# Side-chain replacements in a minibinder for an IclR-like protein

The target was an IclR-like helix-turn-helix domain-containing protein from Xanthomonadales, possibly a single domain of the full protein. Its binding site was mostly helical, a leucine-rich surface with polar and charged side chains around it.

Target sequence: MSSEKYINAAQQRALRTLLILADHDLDGLTPGEIARLLATLPSNTTRDLANLRLAGLAEMLANGRWRITPRVAELAQTLQQNLDKARRRLEEIQRRYSRDHKE

Starting minibinder, 65 residues: SLEDVKEDILALLEGLPSGEYYQEEFRKEYDRLVNSGGLSDAQILRRLYITAVIFTIAAAKEQNS

All structures and effects here were computed rather than measured, with each outcome resting on how a prediction model rated the interface. Each candidate made one replacement in the reference, the best design up to that point.

## Y21R

The first candidate put arginine in place of Y21, a tyrosine in the binder's second helix that rested against target Q12. Predicted affinity fell. The complex could not be modelled confidently, so it is only an inference that a flat ring suited this spot better than a flexible, charged chain.

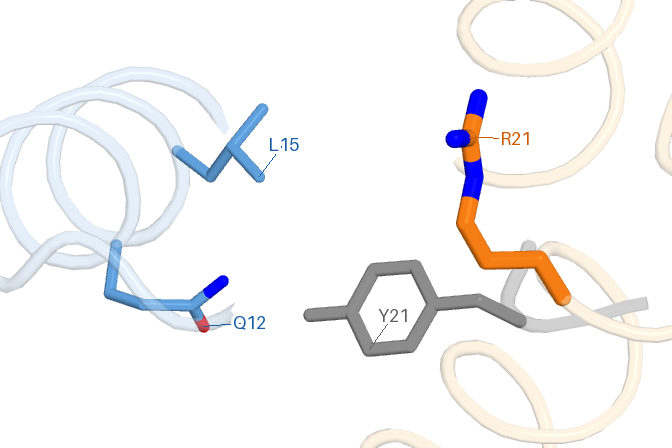
Y21R near target Q12 and L15, with the old side chain in gray, the new one in orange and target residues in blue. The close-ups each come from a single predicted structure, whose polar contacts are dashed; the description keeps to bonds found in a majority of the models.

## R47Y

Binder R47, in the third helix, lay against target D23 and formed a salt bridge with it. Tyrosine here was predicted to weaken binding. No reliable arrangement of the two chains emerged, but a neutral ring cannot pair charges with aspartate, which may account for the loss.

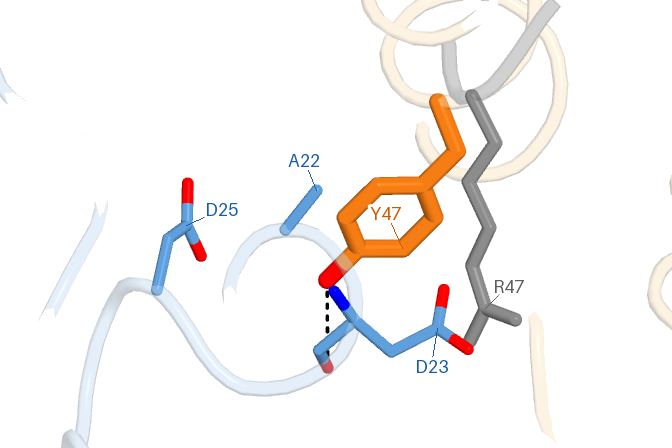
R47Y with target A22, D23 and D25.

## K61M

Near the end of the third helix, binder K61 touched target A55. Replacing it with methionine was predicted to boost binding greatly, and this candidate became the reference.

M61 settled against target Q11. Elsewhere, binder Y21 and Y22 gained hydrogen bonds to target Q12, and binder E25 gained a salt bridge to target R16, while binder Y49 and I50 lost contact with target L83 and A76, respectively. An uncharged side chain may have let the binder seat its second helix better.

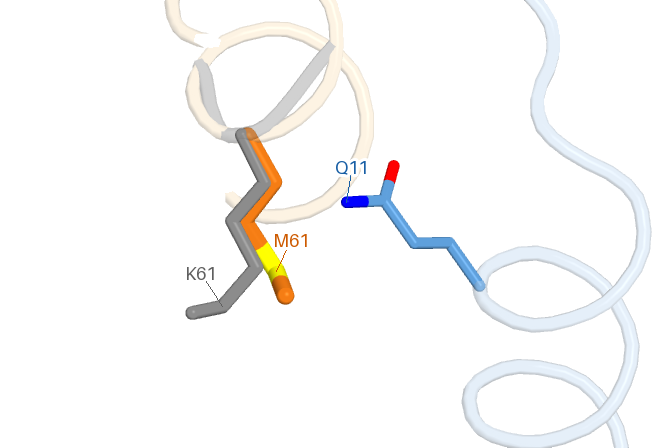
K61M beside target Q11, with the old binder laid onto the new pose.

## I9M

Binder I9, in the first helix, only grazed target L83. With methionine in its place, predicted affinity dropped sharply, and the binder's placement became uncertain. So slight a contact hardly explains the drop; perhaps the branched isoleucine helped hold the binder's own helices together.

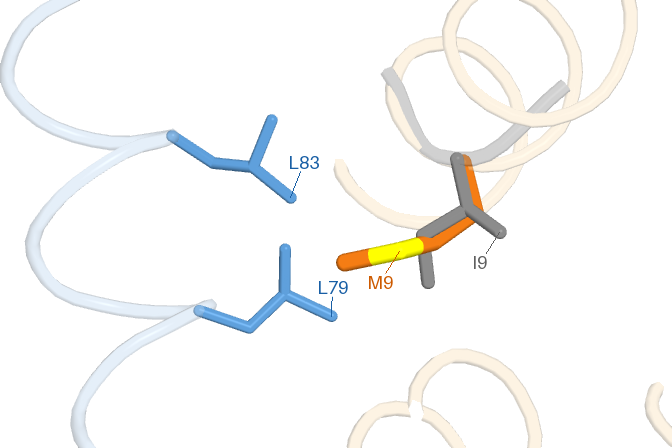
I9M near target L79 and L83.

## M61E

The binder's M61, which leaned on target Q11, was changed to glutamate. This was predicted to diminish binding. E61 scarcely reached Q11, and the links from binder Y22 to target Q12 and from binder E25 to target R16 disappeared. Since lysine and glutamate both trailed methionine, the position seemed to prefer a nonpolar side chain to either charge.

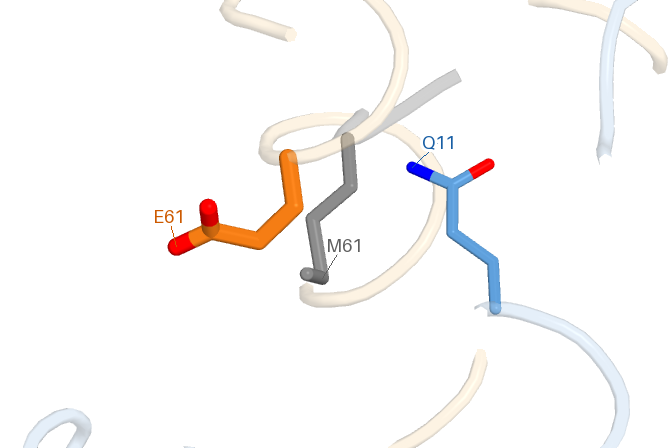
M61E next to target Q11.

## D8A

Alanine replaced binder D8, a first-helix aspartate that formed a salt bridge with target R87. Predicted affinity decreased. A8 made no consistent target contact, and binder M61 left target Q11, although binder Y49 regained target L83. Removal of the charge pair was the likely cost.

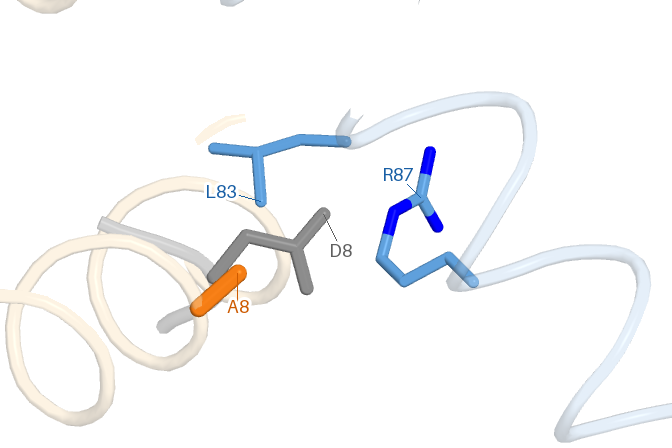
D8A with target L83 and R87.

## D8E

Glutamate at binder position 8 kept the charge that paired with target R87 and lengthened the side chain by one carbon. The replacement was predicted to weaken binding severely. The salt bridge survived, and binder M61 lost target Q11, just as it had with alanine. These contacts did not explain the size of the loss, though aspartate's shorter reach may have mattered along with its charge.

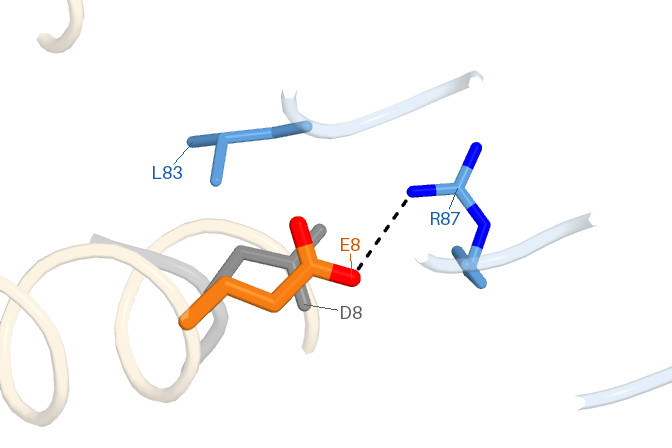
D8E with target L83 and R87.

## D4I

One helical turn earlier, binder D4 made only glancing contact with target R87. Predicted affinity rose when it became isoleucine, so D4I joined K61M in the reference.

I4 nestled against R87, and binder I50 picked up target I68 and A76, though binder M61 no longer lay against target Q11. Arginine has a hydrocarbon stem beneath its charged tip, so it could plausibly accept a nonpolar neighbor while still pairing with binder D8.

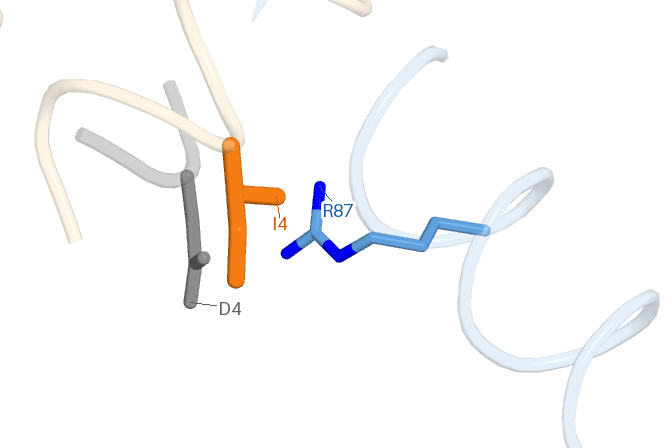
D4I beside target R87.

## D8A with I4 present

The alanine replacement was repeated in the new reference, where binder D8 still bridged to target R87. This time predicted affinity fell steeply. A8 again found no lasting partner, and binder I4 also lost R87, while binder Y49 gained target L83. The aspartate may have held the arginine where isoleucine could reach it.

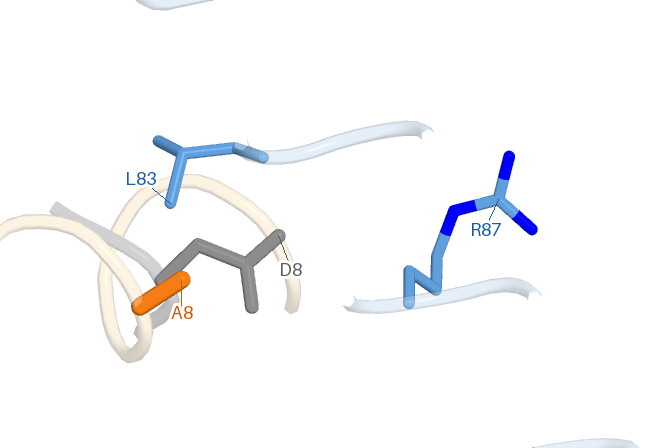
D8A in the I4-containing binder, with target L83 and R87.

## F55V

In the third helix, binder F55 pressed against target L19. Shrinking it to valine was predicted to diminish binding greatly. V55 merely brushed target L15, and an added contact between binder Y49 and target L83 did not compensate. Valine was probably too short to cover the leucine surface that the ring had reached.

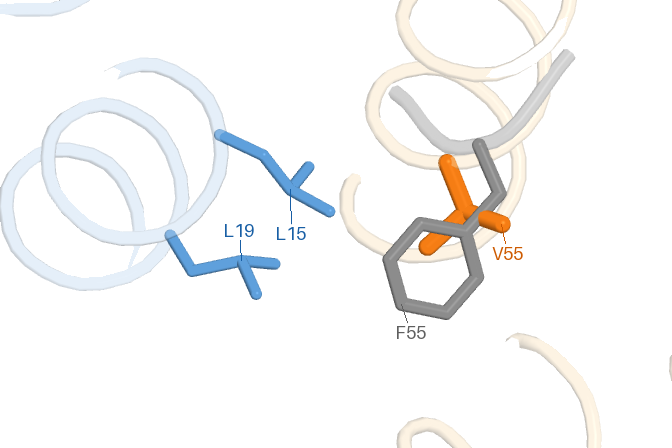
F55V near target L15 and L19.

## T51I

Binder T51, another neighbor of target L19, was exchanged for isoleucine. Predicted affinity stayed about the same, and the reference kept threonine. I51 still touched L19, and a close approach of like charges between binder E29 and target D23 disappeared. Either branched side chain seemed adequate, with or without a hydroxyl.

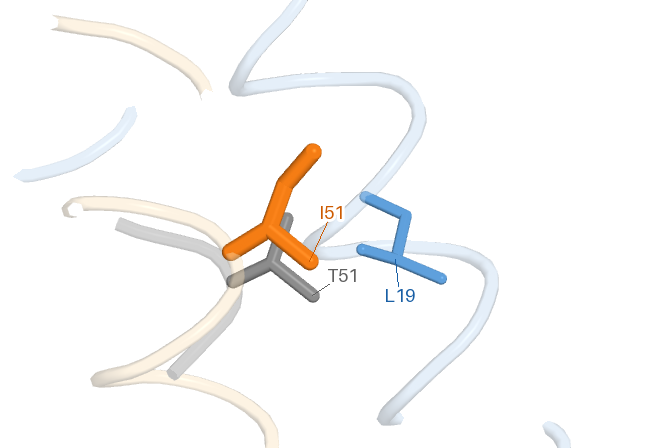
T51I beside target L19.

## V53L

Leucine was tried in place of binder V53, which fitted among target L75, A76 and L79. The result was a decrease in predicted affinity. L53 met target V72, L75 and A76, while binder Y49 lost target L79 and binder I50 lost target I68 and A76. The longer side chain may have propped its neighbors away from the surface.

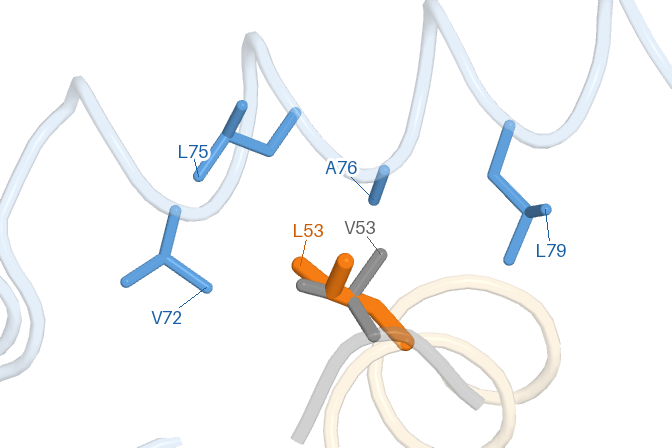
V53L among target V72, L75, A76 and L79.

## Y49T

Binder Y49 spread across target A76, L79 and Q80. Cutting it back to threonine was predicted to weaken binding substantially. There was no trustworthy model of the new contacts, but such a small side chain was unlikely to span the same stretch of target helix.

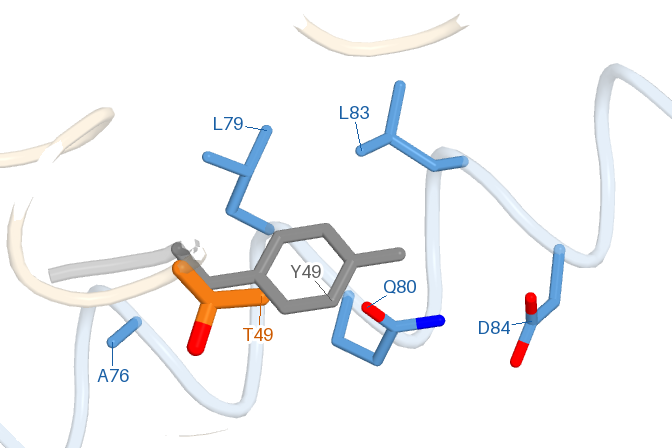
Y49T with target A76, L79, Q80, L83 and D84.

## R46Y

Early in the third helix, binder R46 formed a salt bridge with target D25. Tyrosine left predicted affinity essentially unchanged, and arginine stayed in the reference. Y46 made a hydrogen bond to D25, and binder I50 gained target V72. A neutral hydrogen-bond donor could apparently stand in for the charge.

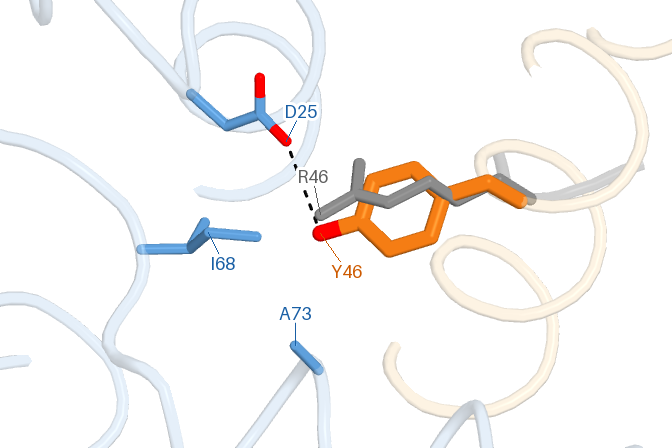
R46Y near target D25, I68 and A73.

## R46F

Phenylalanine, which is tyrosine without the hydroxyl, then replaced the same binder arginine opposite target D25. Predicted affinity fell. F46 lay against target A73 with no bond to D25, while binder I50 lost target I68 and A76 and binder I57 lost target L57. Together, the variants suggested that position 46 needed a polar link to D25, charged or not.

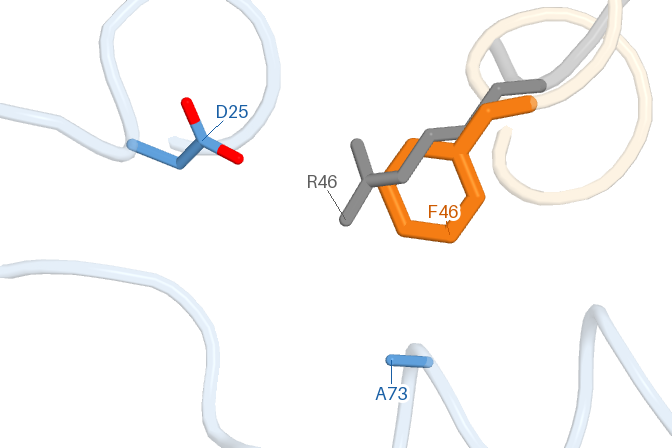
R46F near target D25 and A73.

## R32K

From the second helix, binder R32 made a salt bridge to target D23. A change to lysine, also positive, was predicted to diminish binding. K32 had no stable target partner, and binder R47 and I50 lost target A22 and A76, respectively. Arginine's longer reach and broad charged tip probably made the bridge possible.

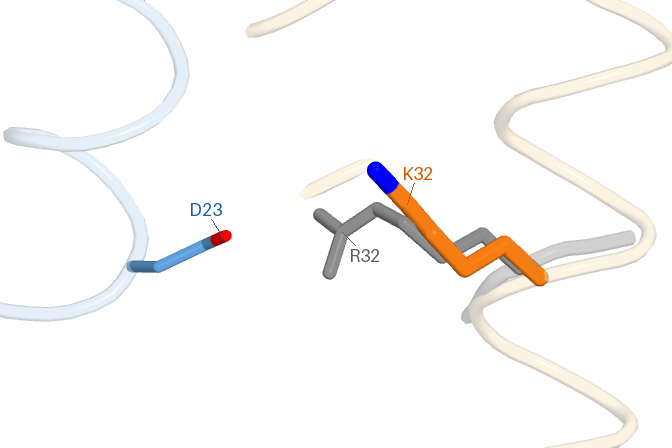
R32K with target D23.

## L12H

Histidine replaced binder L12, a first-helix leucine resting on target L79. It was predicted to strengthen binding greatly, and the candidate became the reference.

H12 touched both target L79 and L83. Binder D8 also gained L83, though it came close to the like charge of target D84. Meanwhile, binder E29 no longer sat near target D23, and binder I50 lost target A76. The flat ring may have fitted across the two leucines and drawn the first helix closer.

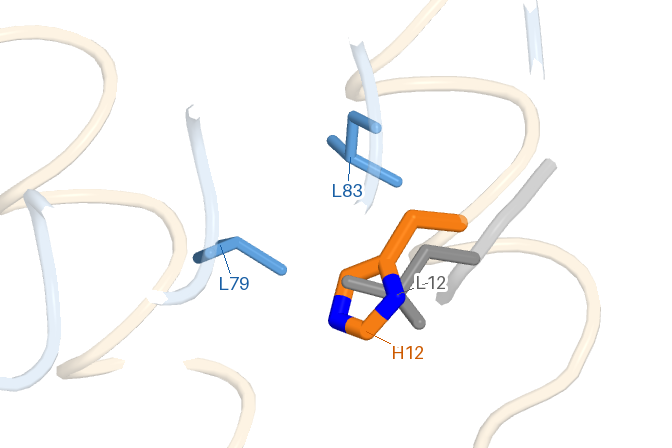
L12H beside target L79 and L83.

## D4I/L12H/K61M and what the target wanted

The best design overall carried D4I/L12H/K61M. Its predicted affinity was far above that of the start, and its interface was modelled with confidence.

Final sequence: SLEIVKEDILAHLEGLPSGEYYQEEFRKEYDRLVNSGGLSDAQILRRLYITAVIFTIAAAMEQNS

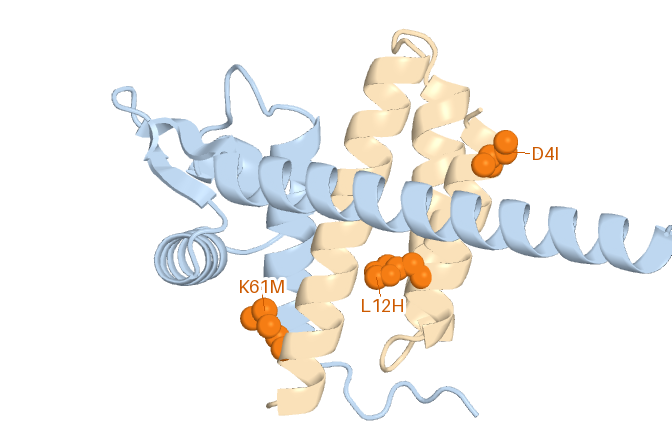
The final complex, with the target in pale blue, the binder in pale orange and the side chains of D4I/L12H/K61M as orange spheres.

The predictions favored a closely fitted, largely nonpolar face on the binder's third helix. That meant large rings at 49 and 55 over target L79 and L19, a compact valine at 53, and methionine rather than a charged residue at 61. Position 51 accepted threonine or isoleucine. On the first helix, they favored isoleucine at 4 and aspartate at 8 against target R87, isoleucine at 9, and histidine at 12 across target L79 and L83.

Around this core, the preferred binder residues were tyrosine at 21 facing target Q12, arginines at 32 and 47 facing target D23, and arginine or tyrosine at 46 facing target D25. The predictions argued against shrinking the aromatic residues, enlarging V53 to leucine, or removing the polar partners of the target's charges. They also cautioned against treating like-charged residues as interchangeable, since both D8E and R32K lowered predicted affinity.